# Side-chain changes in a minibinder against a DUF1508 protein

The target is a DUF1508 domain-containing protein.

Target sequence: MAKFVVNPTKKKDGFFFNLVASNGVIIGTSQTYRSSKSAQNGIESVRFNRNARIEDQTVAGYEVLTNPKYELYDDAEGFRFRLKAMNGDVVFTSQSYASKSNAKNGIESIRKHAEEAKVEIAGN

Starting binder: NLKEEIKELERQMRIAQKEFMKAYKKRKRSSDEEERARAKAIMVALKMKYQSLLRELTKAQEAQ

Predicted starting complex, target first:
Amino acid sequence: MAKFVVNPTKKKDGFFFNLVASNGVIIGTSQTYRSSKSAQNGIESVRFNRNARIEDQTVAGYEVLTNPKYELYDDAEGFRFRLKAMNGDVVFTSQSYASKSNAKNGIESIRKHAEEAKVEIAGN
Amino acid sequence: NLKEEIKELERQMRIAQKEFMKAYKKRKRSSDEEERARAKAIMVALKMKYQSLLRELTKAQEAQ
Repeated sequence: MAKFVVNPTKKKDGFFFNLVASNGVIIGTSQTYRSSKSAQNGIESVRFNRNARIEDQTVAGYEVLTNPKYELYDDAEGFRFRLKAMNGDVVFTSQSYASKSNAKNGIESIRKHAEEAKVEIAGN
Repeated sequence: NLKEEIKELERQMRIAQKEFMKAYKKRKRSSDEEERARAKAIMVALKMKYQSLLRELTKAQEAQ
């Protein structure tokens, strides 16, 4: 069973959340929020937008999609995706994946599990 | 046309999100069990509406 885990930053000046798969792997990490409440609003944004389209930026000449969307891209570390809300904010950025297929499986995991995943508040 | 349909869908999605957050805050602040239950029902309905709108947005964008 996947879960969202809200943690304070090391400096205790902000909060972020991870989506953690049932096997303990971190699927991805949010941006830093000023409060636990803001981080929880971010979790709701992931849930709202879980079924957004994928913009595959690894394909030459790819079609630029409007928000909300997943942006699938590569860099020196491998394949990643990020989820953008309707206003363009990056809500969530994935771990690095060795293949595009694995990154797409990460997106599918969010689509399947984000609504039902429980929220754990660390240091609550 | 599709551009106007897309803009209208986006507008409705923004409204649904705003109304969800209003109900969410109301539920968090209320100690009245009936008020909390009504707020939760509104939250559930608005999330379902958002998913329906997102499906329609996807269809319209793919048709473009």

Nothing here was tested at the bench: all structures and all effects on binding are model predictions.

## 1. Gln51Trp

With Gln51Trp in its second helix, the binder is predicted to bind far more weakly. Gln51 hydrogen-bonds to the target's Asn51 and Phe48 backbone and rests against Arg50. The variant has no reliable pose, probably because a bulky indole cannot reproduce those bonds. The starting design is kept.

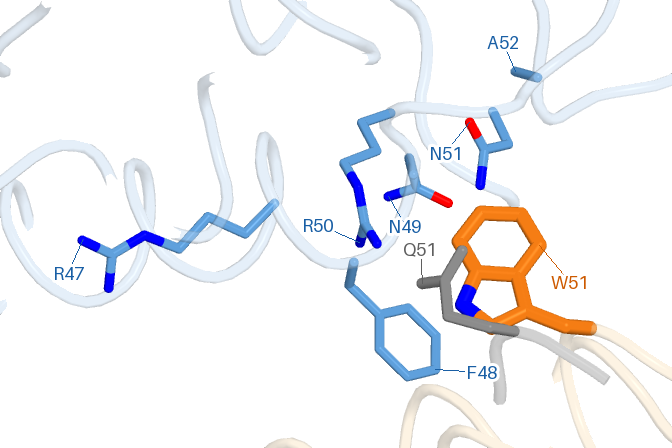
Gln51Trp near target Phe48, Arg50 and Asn51, with the old side chain gray, the new one orange and target residues blue. These views use one predicted model apiece and draw its polar contacts as dashes; the description keeps to bonds found in a majority of the models.

## 2. Glu10Lys

Glu10Lys, in the first helix, is predicted to be beneficial. Glutamate only grazes the target's Thr66, Asn67 and Met86, whereas lysine hydrogen-bonds to Thr66 and the Asn67 backbone. Its long side chain ends in a donor, which seems to suit this loop. Elsewhere, binder Leu54 gains contact with Ala52, and binder Gln61 loses its bond to Thr66. The change is carried forward.

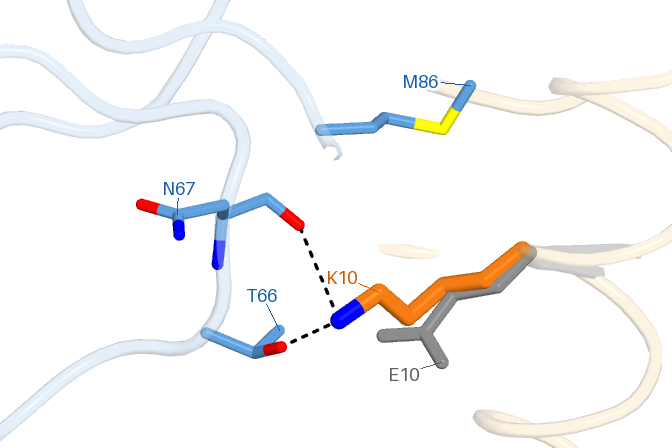
Glu10Lys beside target Thr66, Asn67 and Met86.

## 3. Lys10Arg and Tyr50Asp

Predicted affinity decreases sharply when Lys10Arg and Tyr50Asp are combined. Binder Tyr50 lies against the target's Phe48 and Asn49 and hydrogen-bonds to Asn49. Aspartate removes that aromatic surface, while arginine may alter the bonds from position 10 to the target loop. With no dependable pose, neither change can be singled out, and both are dropped.

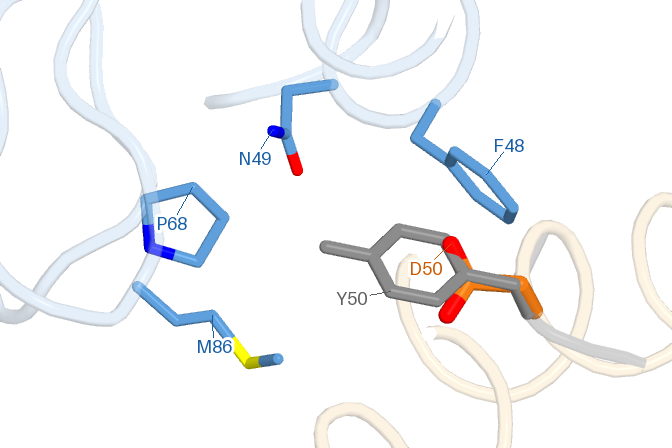
Tyr50Asp overlaid on the earlier pose, near target Phe48, Asn49, Pro68 and Met86.

## 4. Met21Leu and Lys47Gln

Met21Leu with Lys47Gln gives a much poorer predicted binder. Met21 touches the target's Asn41, while Lys47, in the second helix, forms salt bridges with target Glu44 and Glu115 and leans on Phe48. The variant cannot be placed with confidence. Losing the positive charge is a plausible cause, although the leucine may contribute.

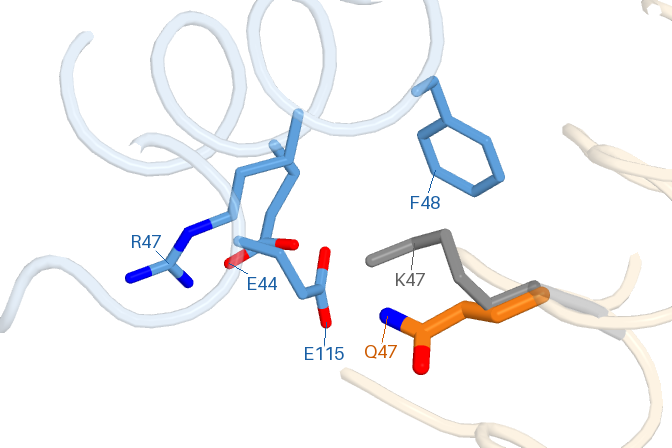
Lys47Gln overlaid on the earlier pose, among target Glu44, Arg47, Phe48 and Glu115.

## 5. Lys47Phe

On its own, Lys47Phe is predicted to be strongly deleterious, and no trustworthy pose emerges. A phenyl ring could in principle pack on the target's Phe48, but it offers nothing to Glu44 and Glu115. This single change suggests that hydrophobic surface cannot replace the salt bridges.

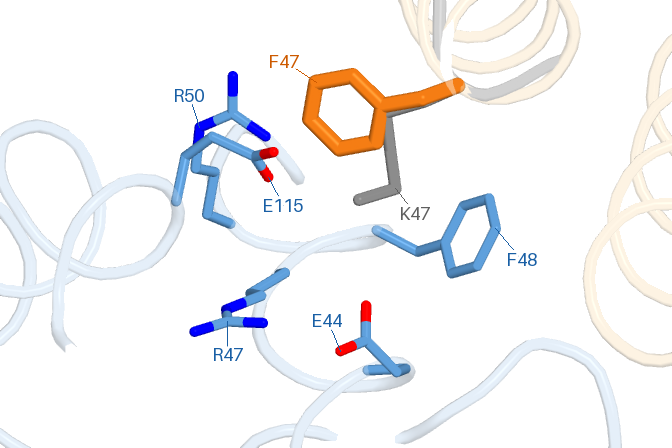
Lys47Phe overlaid on the earlier pose, near target Glu44, Phe48 and Glu115.

## 6. Ser31Gly and Thr58Asp

The variant with Ser31Gly and Thr58Asp is predicted to bind more tightly. Position 31, in the binder's loop, has no lasting target contact before or after. In the second helix, Asp58 keeps threonine's packing on target Arg53 and adds a hydrogen bond to it through its own backbone. Binder Leu54 trades Ala52 for Pro68, and binder Gln61 gains a bond to the Thr66 backbone.

An acid beside an arginine is chemically reasonable, but this step cannot divide the credit between the changes. Both enter the best design so far.

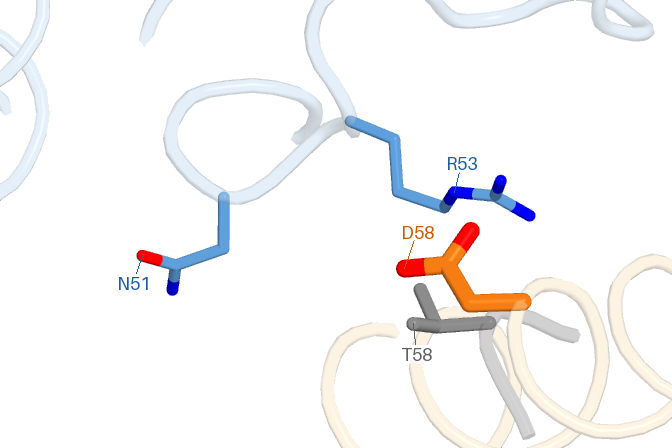
Thr58Asp beside target Asn51 and Arg53.

## 7. Lys47Glu and Gln61Glu

Making both Lys47Glu and Gln61Glu greatly decreases predicted affinity. The binder shifts to a different pose, where Glu47 still touches the target's Phe48 but the salt bridges to Glu44 and Glu115 are gone, as like charges would lead us to expect. Gln61, near the end of the second helix, bonds to the backbone of target Val64 and Thr66 and packs on Leu65 and Thr66; Glu61 holds no stable contact. Either loss could matter, and the pair is discarded.

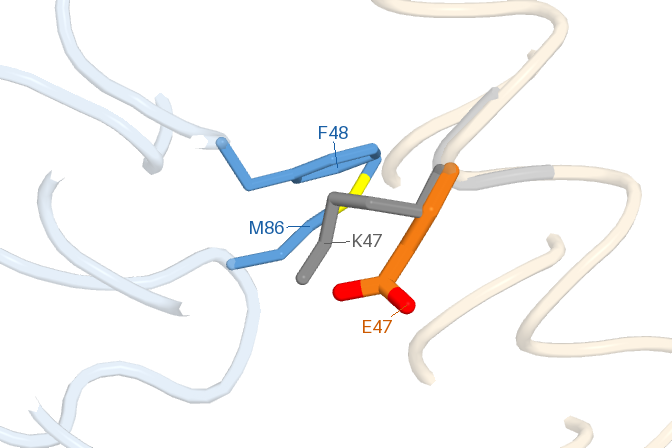
Lys47Glu near target Phe48 and Met86, with the old binder overlaid on the new pose.

## 8. Tyr50Phe

Tyr50Phe yields a poorer predicted binder. The ring stays on the target's Phe48 and reaches Met86, but loses both the packing and the hydrogen bond with Asn49. New contacts elsewhere, including a salt bridge from binder Asp58 to target Arg53, do not compensate. Since only a hydroxyl is removed, its bond probably matters, and tyrosine stays.

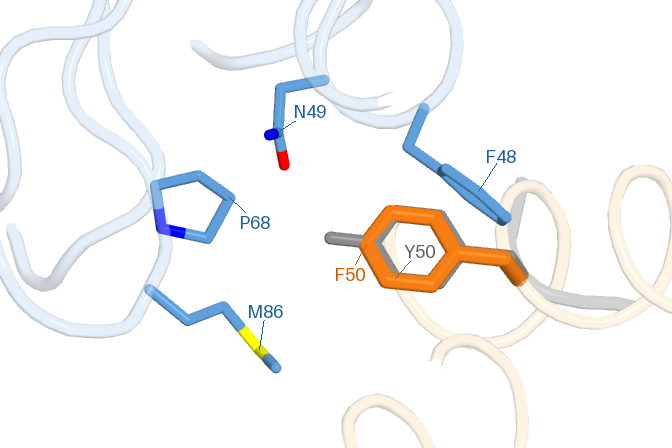
Tyr50Phe among target Phe48, Asn49, Pro68 and Met86.

## 9. Glu62Ile

Near the binder's C-terminus, Glu62Ile is predicted to be neutral. Glutamate packs on the target's Arg53, which isoleucine merely brushes, and binder Gln61 loses contact with Leu65. These edge contacts apparently contribute little. The best design so far keeps Glu62.

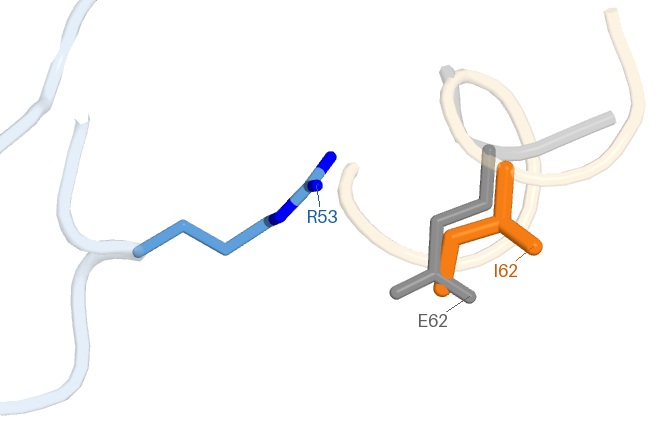
Glu62Ile beside target Arg53.

## 10. Lys10Thr and Gln17Leu

Together, Lys10Thr and Gln17Leu are predicted to be highly deleterious. Leu17 packs on the target's Phe48 as glutamine did. Thr10 loses lysine's bond and packing with Thr66 and scarcely reaches Met86, while binder Leu57 and Gln61 also lose contacts with Thr66. The pattern points to the shorter side chain at position 10, though a cost from Leu17 cannot be excluded.

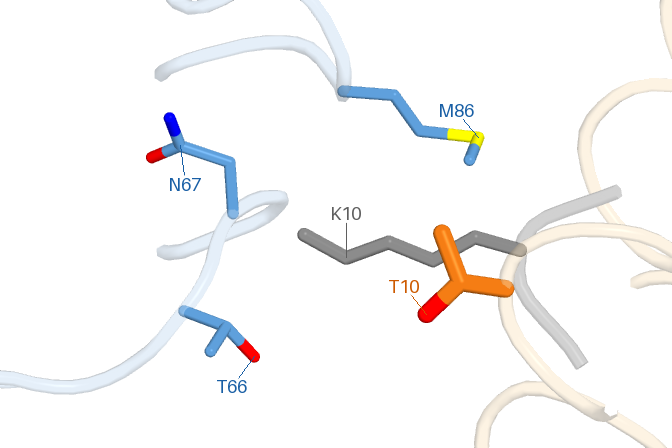
Lys10Thr near target Thr66, Asn67 and Met86.

## 11. Met13Phe

Predicted affinity decreases steeply with Met13Phe. In the first helix, Met13 fits against the target's Pro68 and Met86, whereas the variant has no convincing pose. Both side chains are hydrophobic, so shape is the likely issue: methionine can bend into a space that a rigid ring may not fit.

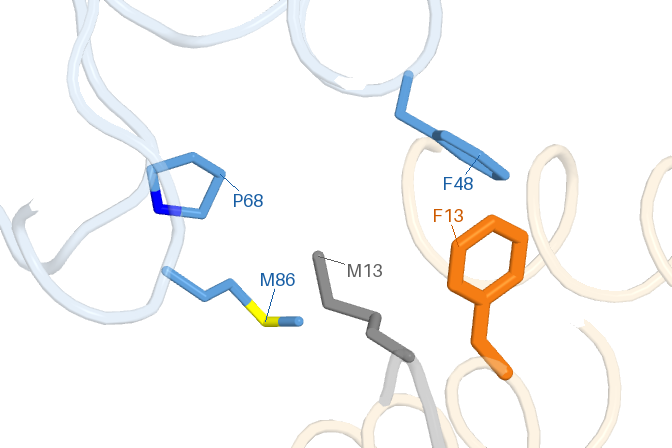
Met13Phe overlaid on the earlier pose, near target Phe48, Pro68 and Met86.

## 12. Lys47Tyr and Tyr50Trp

A binder carrying Lys47Tyr and Tyr50Trp is predicted to bind much more weakly. Tyr47 lacks the charge that pairs with target Glu44 and Glu115, and Trp50 replaces the hydroxyl-bearing ring at Asn49 with a larger one. No reliable pose is found. Given step 5, the loss of lysine could suffice, so we learn little about tryptophan.

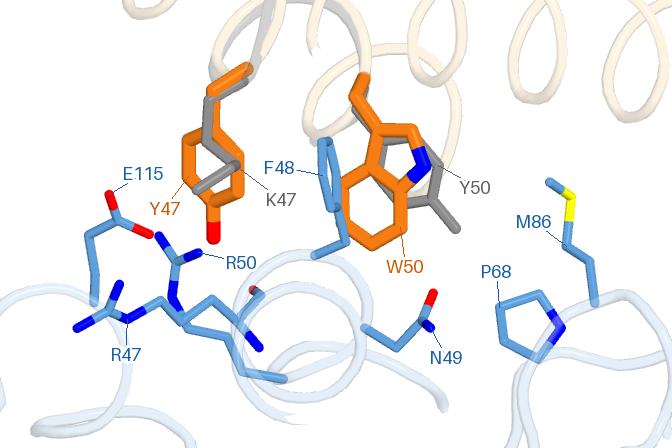
Lys47Tyr and Tyr50Trp overlaid on the earlier pose, near target Phe48, Asn49 and Glu115.

## 13. Tyr50Trp and Asp58Thr

Pairing Tyr50Trp with Asp58Thr makes a far poorer predicted binder. The old contacts, Tyr50 with target Phe48 and Asn49 and Asp58 with target Arg53, give way to an uncertain pose. Threonine at 58 was compatible with a defined interface earlier, so suspicion falls on the bulky tryptophan, though it is not tested alone.

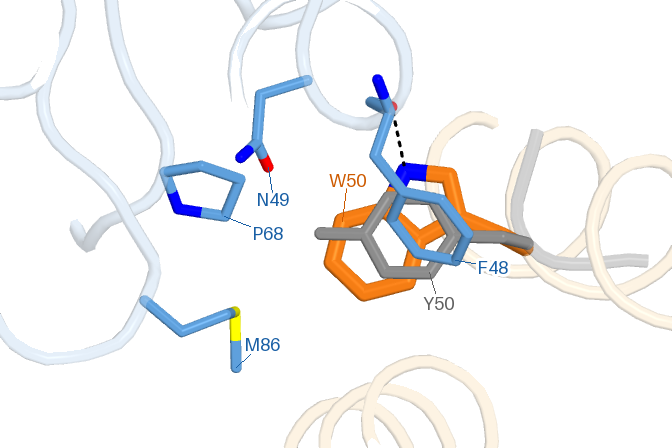
Tyr50Trp near target Phe48, Asn49, Pro68 and Met86.

## 14. Gln61Ile

Gln61Ile is predicted to be deleterious. Isoleucine cannot make glutamine's hydrogen bonds to the backbone of target Val64 and Thr66, and it packs on Arg53 instead. Binder Leu57 also leaves Thr66. Binder Met21, Tyr24 and Lys28 gain contacts at the other end of the interface, but these apparently do not offset the loosened grip on the loop.

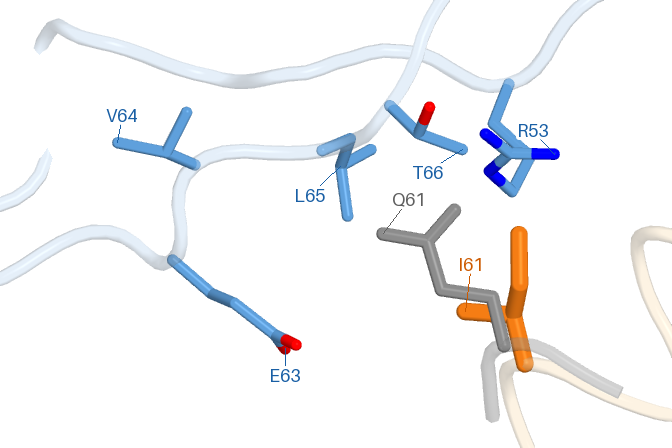
Gln61Ile near target Arg53, Val64, Leu65 and Thr66.

## 15. Met13Tyr and Glu62Met

With Met13Tyr and Glu62Met, the design is predicted to bind far more weakly. The changes affect packing on target Pro68 and Met86 and on target Arg53, respectively, and the resulting pose is unreliable. Position 62 tolerated isoleucine while position 13 did not tolerate phenylalanine, which makes the ring at 13 the likelier cause.

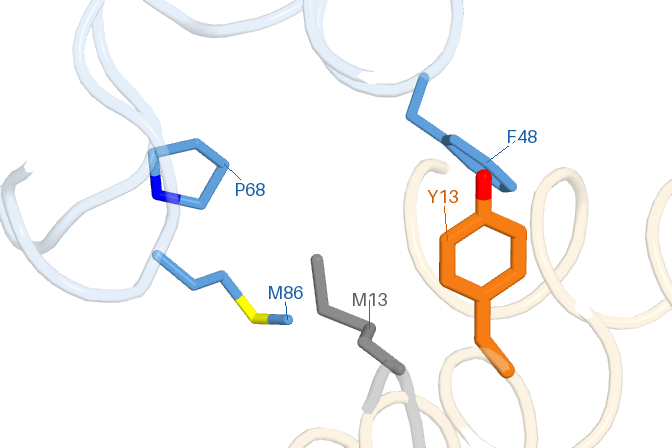
Met13Tyr overlaid on the earlier pose, near target Phe48, Pro68 and Met86.

## 16. Asp58Lys

Asp58Lys decreases predicted affinity. Lysine still packs on the target's Arg53, but the hydrogen bond to it disappears, as does the bond from binder Gln61 to the Thr66 backbone. Binder Met21 and Tyr24 gain contacts without making up the difference. A positive charge beside arginine is probably unfavorable, consistent with the acid in step 6 being helpful.

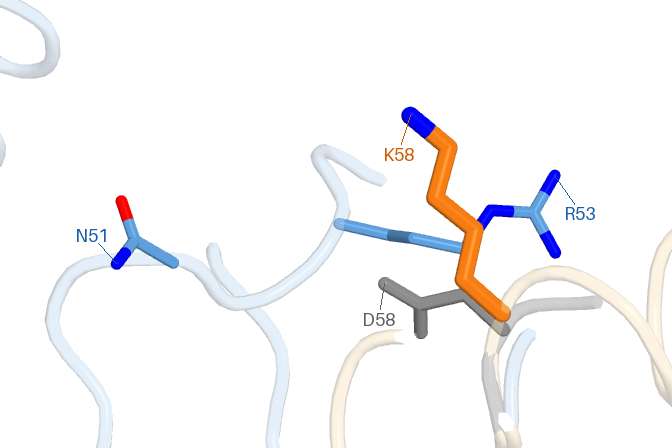
Asp58Lys beside target Asn51 and Arg53.

## 17. Gln61Glu

Tested alone, Gln61Glu gives a poorer predicted binder. Glutamate forms a salt bridge with target Arg53 and still touches Thr66, but loses the backbone bonds to Val64 and Thr66. Like isoleucine, it lacks a side-chain donor, which may explain both results. The decrease is smaller than in step 7, suggesting that Lys47Glu added to the loss there.

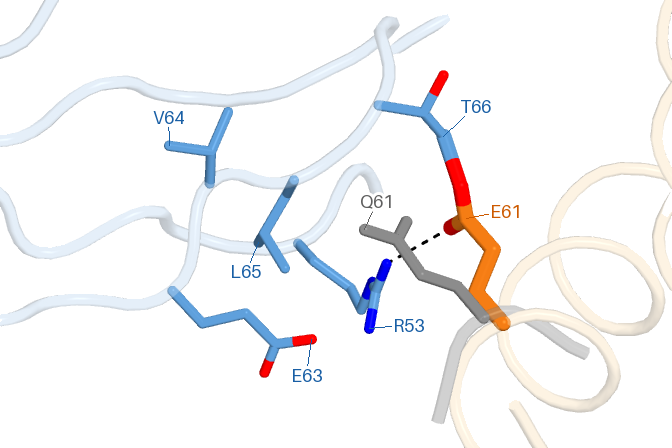
Gln61Glu near target Arg53, Val64, Leu65 and Thr66.

## The resulting design

The best design overall comes from step 6 and carries Glu10Lys, Ser31Gly and Thr58Asp. It has a confidently modelled interface and is predicted to bind far more tightly than the start.

Final binder: NLKEEIKELKRQMRIAQKEFMKAYKKRKRSGDEEERARAKAIMVALKMKYQSLLRELDKAQEAQ

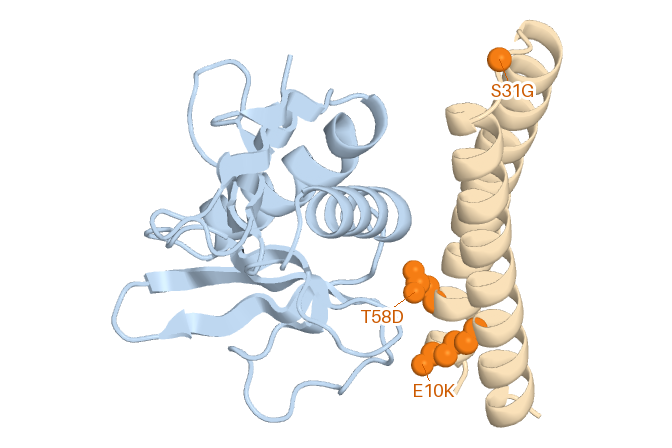
The final complex, with the target pale blue, the binder pale orange and side chains that differ from the start as orange spheres.

## What this target wants

The predictions favor a binder that covers the target's Phe48, Pro68 and Met86 and places well-matched polar groups around them. In the binder, Gln17, Phe20 and Tyr50 cover Phe48, while Met13, Arg14 and Leu54 cover the Pro68 and Met86 patch. Position 13 prefers flexible methionine to an aromatic ring, and position 50 prefers tyrosine, whose hydroxyl can bond to target Asn49.

Among the binder's polar residues, the predictions favor positive Lys47 between target Glu44 and Glu115, Gln51 for the target's Phe48 backbone and Asn51, and the donors Lys10 and Gln61 for the loop around target Thr66. Beside target Arg53, aspartate is preferred to lysine at binder position 58, while position 62 appears more permissive.

The changes to avoid are removing the charge at binder position 47, adding aromatic bulk at 13 or 51 and probably enlarging the ring at 50, and giving up the hydrogen bonds at 10, 50 or 61, even in exchange for new contacts elsewhere.